Side-chain substitutions in a minibinder designed against acyl carrier protein

The target was acyl carrier protein from Gammaproteobacteria.

Target sequence: MVNLDVIKKALEESGAAVDTEGLVLDKTFEEAGFDSLDMFNLFVELEQLTGHQVPDELIDELTSPAALIAYFSKLND

Starting binder sequence: SRKEKLRAVVEEAKKAKELIEKGEDVTYEQVKRIATEEGYEVLRFVYRWDEAGRRFVEALFERMLKAAAKAKDLKLFRRAMNMWRAIQ

Predicted complex (target, then binder):
């Protein structure tokens, strides 16, 4: 199950330099200070954890923890 | 493993980003490490994520093509050029 704590842990384990303390559900990853290289590592971690690759056409929409959580929750329905 | 290869490319891309921010060129060895299947995957994502990523990838390819040309490595130059065309 993907939730905010899982996302924070994935960013930390991927070696992101930015502190995850500022990451909240409705703020974008960019607003929290994460760059595109951090995001790539995050998506690799989430793919490994869930077994689901995020489709290219949805990347523009998955810019916040809330959006990621909603996306992954629908995959289990 | 694929994850380890992707992580290695991300780290190399971060090093290249620092060089570009200082106005410096990338090395021929960095081009070889970045111009791979894993590098394509990383840089395509970076290019599409936001404006800063797009500007970084544009600057990176400019420098990679320059370095490959300077080294007279035509195979590497063509690979980098094809990769850049595929990303755009």

All complexes described here were modeled, and the binding outcomes drawn from them are predictions, not measurements.

The substitution F45V, in the binder's third helix, made predicted binding much weaker than that of the starting design. The phenylalanine had rested against target M39, F40, F43 and I59, whereas valine reached only F40 and I59. Binder E41 also lost contact with target F40. The smaller side chain probably left this hydrophobic patch underfilled, and a new hydrogen bond from binder R7 to the backbone of target E13 did not compensate.

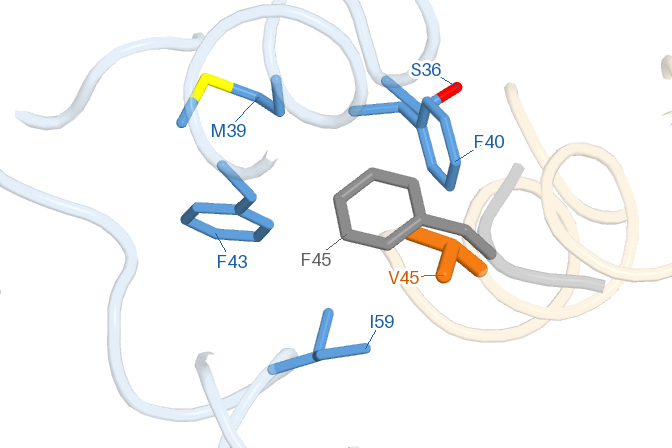
The F45V site with target M39, F40, F43 and I59, showing the old side chain in gray, the new one in orange and target residues in blue. Dashes in these pictures mark polar contacts in a single prediction; the text goes by what most predictions agree on, which may be fewer bonds.

A variant combining V42Y and R44H in the same helix was strongly disfavored by the calculation. Binder V42 had lain against target F40, and R44 had formed a salt bridge with target D56. Tyrosine is far bulkier than valine and histidine is usually uncharged, so either could have done harm, but the variant could not be placed reliably on the target.

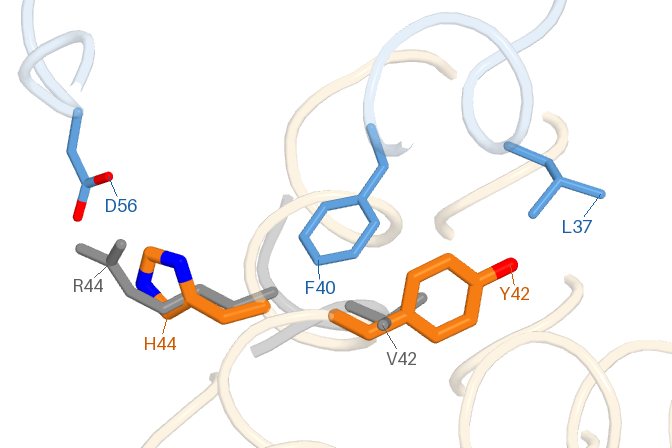
The V42Y and R44H sites with target L37, F40 and D56.

With E41S, also in the third helix, predicted affinity was essentially unchanged. The glutamate had leaned on target F40, which the shorter serine only grazed. Neither that contact nor the negative charge appeared to matter much, and the starting design was retained.

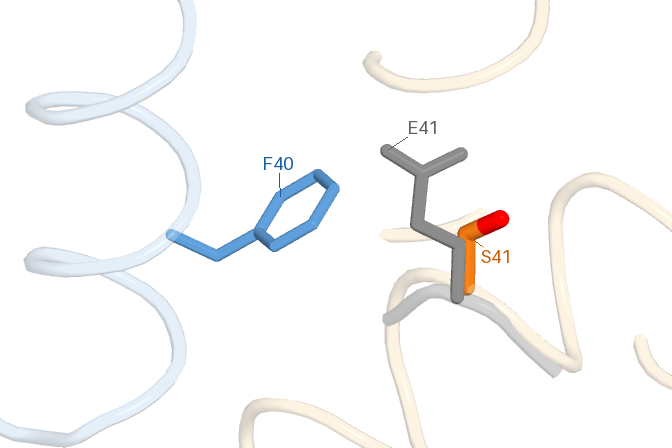
The E41S site with target F40.

E41D likewise left predicted binding about the same and was not kept. Aspartate preserved the charge but, like serine, hardly reached target F40. The salt bridge between binder R48 and target D56 also disappeared, suggesting that it too was dispensable.

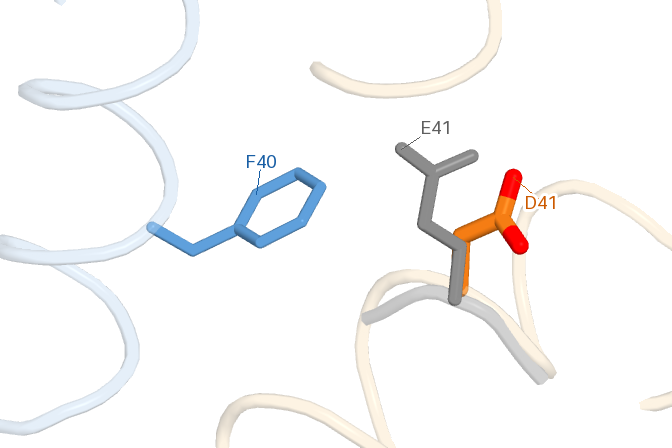
The E41D site with target F40.

Predicted affinity decreased sharply with V42E. The glutamate touched target L37 in addition to the valine's partner, F40. In the binder's first helix, K3 and L6 gained contacts with target Q48 and V44, while A13 lost target L37. A carboxylate is costly to strip of water, and placing one between two hydrophobic side chains probably outweighed the added contacts.

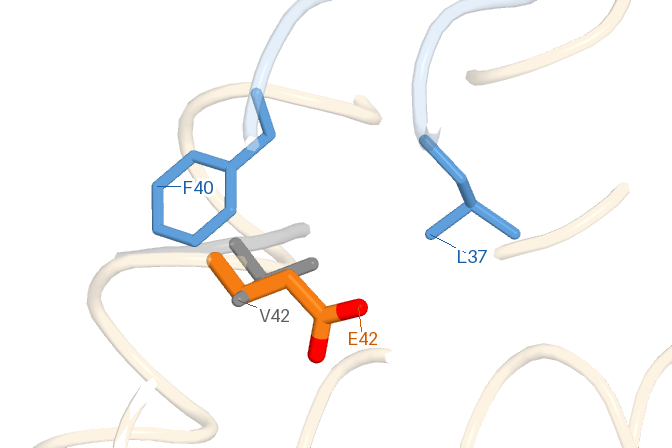
The V42E site with target L37 and F40.

The first-helix pair A13R and K17A gave much lower predicted affinity. Binder A13 had sat against target L37, and K17 had paired with the negative charge of D35 in a target loop. The variant put a long, charged side chain at a nonpolar contact and removed the lysine needed for that salt bridge. No dependable bound arrangement emerged, and the two effects could not be separated.

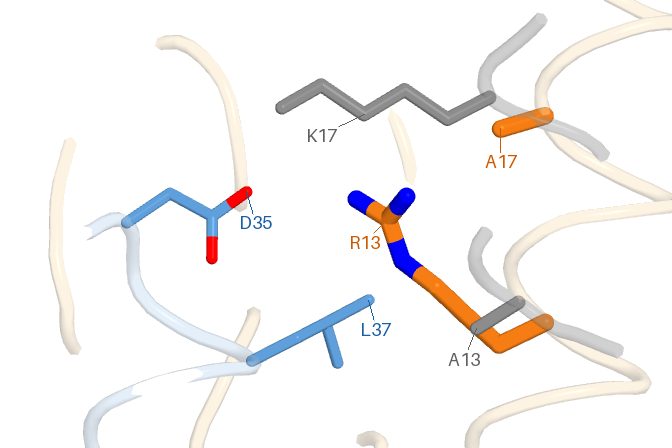
The A13R and K17A sites with target D35 and L37.

F45K made predicted binding far weaker. Like valine at this position, lysine kept target F40 and I59 but lost M39 and F43. It formed a salt bridge with target D56, while binder R48 lost its own. The new ion pair was evidently a poor substitute for a broad aromatic ring on the hydrophobic patch.

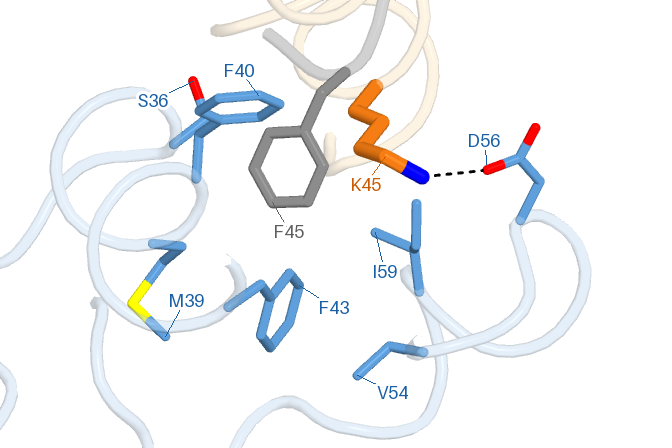
The F45K site with target M39, F40, F43, D56 and I59.

The calculation also heavily disfavored W49E, one turn farther along the third helix. Tryptophan had covered target S36, M39, F43 and I59, but glutamate retained only S36 and M39. Both the new glutamate and binder D50 hydrogen-bonded to target S36. These polar gains probably could not repay the loss of nonpolar contact, especially with another negative charge facing an acidic protein.

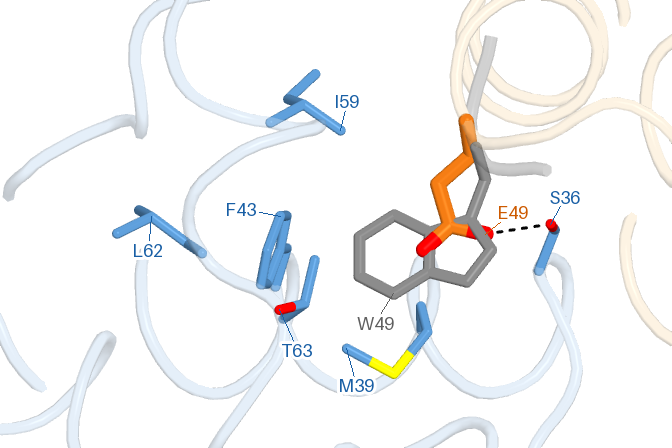
The W49E site with target S36, M39, F43 and I59.

Predicted affinity was lower for the variant carrying R2K and V10T in the first helix. Binder R2 had only brushed target E47, and lysine found no consistent partner. Binder V10 had nestled among target L37, F40 and N41, of which threonine kept only L37. Threonine resembles valine in shape but trades a methyl group for a hydroxyl. A poorer fit there was the likelier cause, although neither substitution was tested alone.

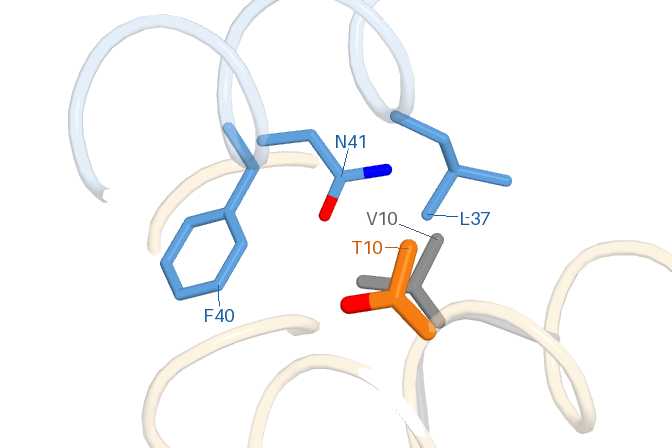
The V10T site with target L37, F40 and N41.

Together, R7E in the first helix and R44D in the third weakened predicted binding. Binder R7 had touched target S14 and formed a salt bridge with target E45, and its replacement brought a like charge near E45. Aspartate at binder position 44 lost the bridge to target D56 and made no lasting contact, and the R48 bridge to D56 vanished as well. The result was consistent with a preference for positive charges opposite these acids, without showing which reversal mattered more.

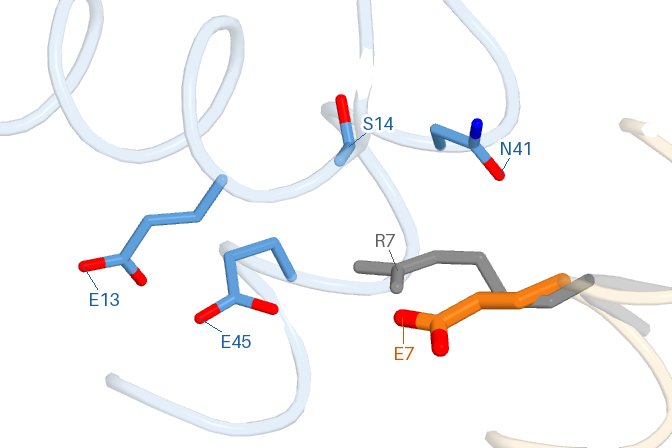
The R7E site with target E13, S14, N41 and E45.

With V10L, predicted affinity decreased greatly. Leucine still touched target L37 and F40 but lost N41, and binder A13 and K14 both lost contact with target L37. Since the side chain remained hydrophobic, shape was the probable difficulty: the longer leucine may have held the neighboring part of the helix away from the target.

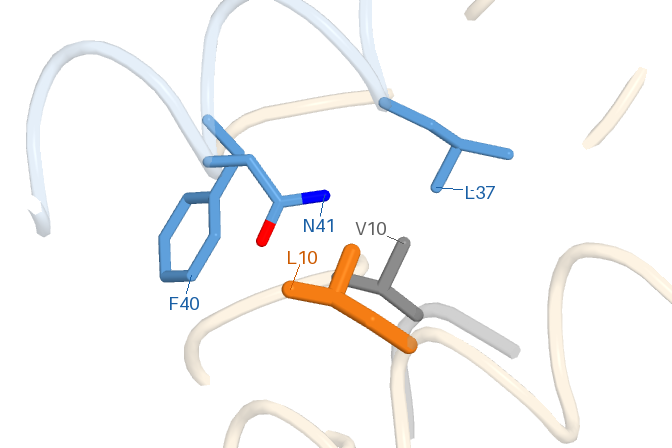
The V10L site with target L37, F40 and N41.

The combination of K14E and F45L was strongly disfavored by the calculation, which found no convincing way to seat the binder. In the first helix, K14 had lain against target L37, and glutamate reversed its charge near an acidic stretch of the target. Leucine offered less surface than F45 for target M39, F40, F43 and I59. Either change, or both, could have been responsible.

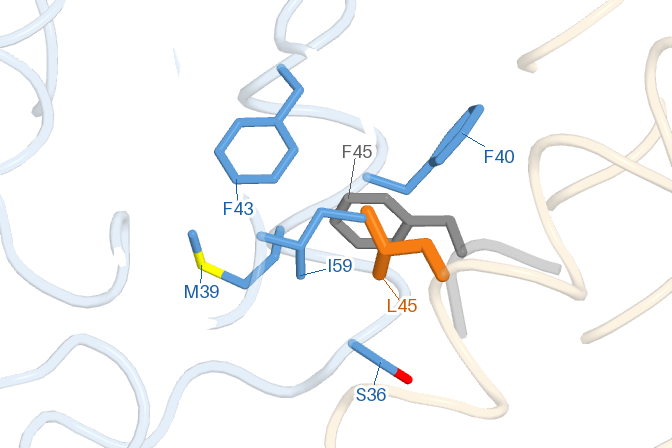
The F45L site with target M39, F40, F43 and I59.

Predicted binding was much weaker with F45Y too. Tyrosine touched the same target residues as phenylalanine, namely M39, F40, F43 and I59. Elsewhere, binder K3 and R7 gained contacts with target Q48 and E13, and the R48 salt bridge was lost, as it had been without penalty in E41D. The contacts did not explain so large an effect, though the added hydroxyl may have been hard to accommodate in a nonpolar site.

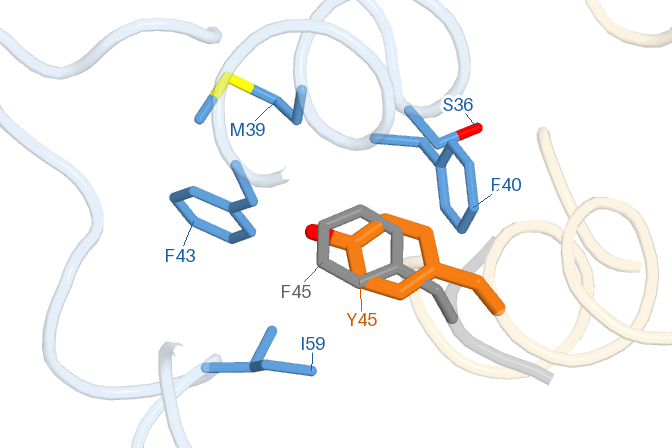
The F45Y site with target M39, F40, F43 and I59.

A13L and D50N together increased predicted affinity, and this variant became the best design so far. Leucine at binder position 13 kept the alanine's contact with target L37 and offered it more hydrophobic surface. In the loop after the binder's third helix, D50 had placed a negative charge close to target E30, whereas the neutral asparagine merely skimmed that residue. Fuller nonpolar contact and relief of repulsion were both plausible, but neither substitution could be credited individually.

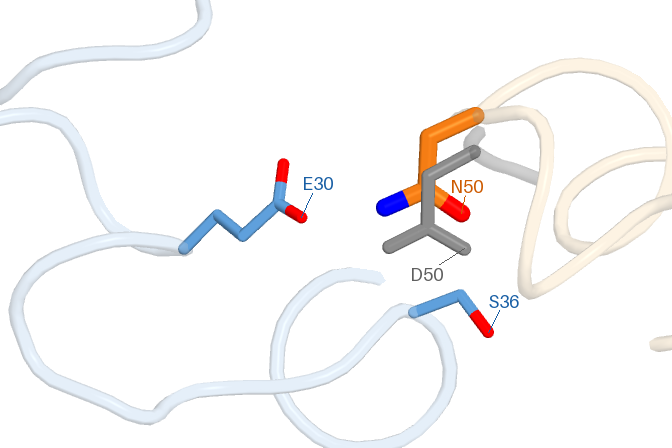
The D50N site with target E30 and S36.

Adding V42L to that design lowered predicted affinity, so valine was retained. Leucine reached target L37 as well as F40, and binder R2, L6 and R48 gained contacts with target E47, V44 and D56, respectively. However, binder V10 and V46 both lost target L37. The larger side chain seemed to displace its neighbors, and crowding could also have contributed to the results with tyrosine and glutamate at this position.

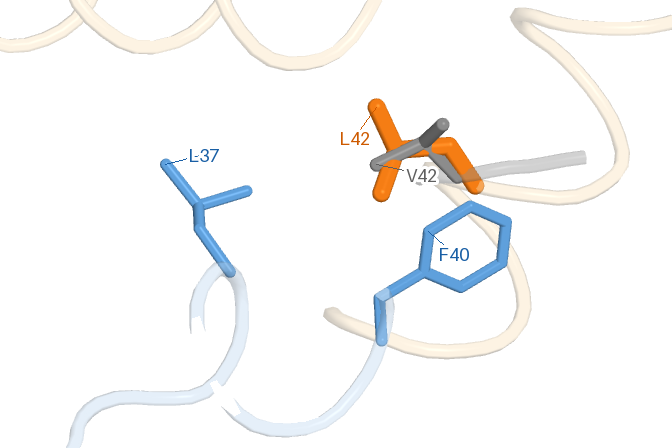
The V42L site with target L37 and F40.

W49Y made predicted binding stronger than that of the best design so far, and it was kept alongside A13L and D50N. In that background, tryptophan had touched target S36, M39, F43, I59 and T63, and tyrosine kept all but F43. The contacts alone did not account for the gain. Unlike glutamate, tyrosine preserved an uncharged aromatic ring against target I59, and its smaller ring and hydroxyl may have suited a site bordered by serine and threonine.

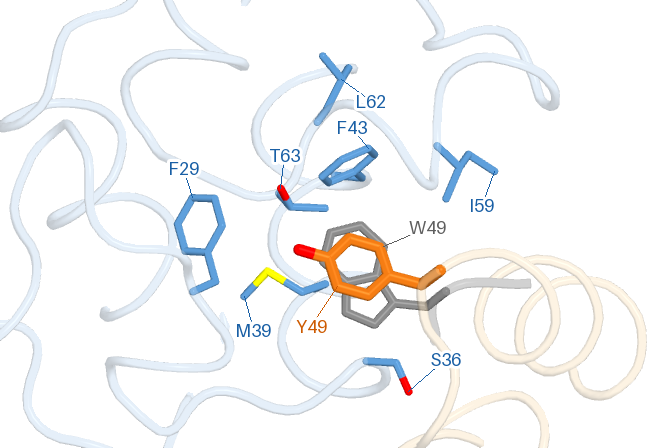
The W49Y site with target S36, M39, F43, I59 and T63.

The best design overall therefore carried A13L, W49Y and D50N. Its interface was modeled with confidence, and its predicted affinity was much higher than that of the starting design.

Final binder sequence: SRKEKLRAVVEELKKAKELIEKGEDVTYEQVKRIATEEGYEVLRFVYRYNEAGRRFVEALFERMLKAAAKAKDLKLFRRAMNMWRAIQ

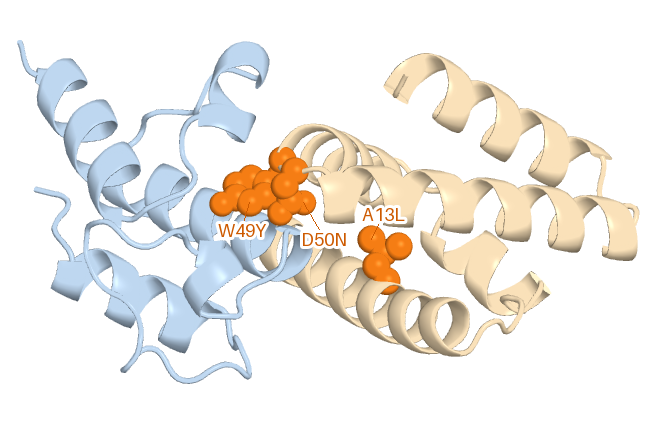
The final complex, with the target in pale blue, the binder in pale orange and the side chains changed by A13L, W49Y and D50N as orange spheres.

Against this target, the predictions favored a closely fitted hydrophobic center, carried by the binder's first and third helices. Binder position 45 called for phenylalanine over target M39, F40, F43 and I59, with smaller, charged and hydroxylated replacements all disfavored. Position 49 suited an aromatic ring, with tyrosine preferred to tryptophan. Compact valines were favored at binder positions 10 and 42, near target L37 and F40, where even leucine disturbed neighboring contacts. Binder L6 and V46 completed this surface but were never varied. Position 13 accommodated leucine against target L37, while position 41 tolerated shorter polar residues.

Around that center, the predictions favored positive or neutral side chains facing the target's acids, although this evidence came from paired substitutions. In the final model, binder K3 and R7 formed salt bridges with target E45, K14 with D35 and D38, K17 with D35, and R44 with D56, while neutral N50 replaced an aspartate that had lain near target E30. The features to avoid, by these calculations, were negative charges beside target carboxylates, charged or polar groups within the hydrophobic center, and extra bulk where a valine already fitted.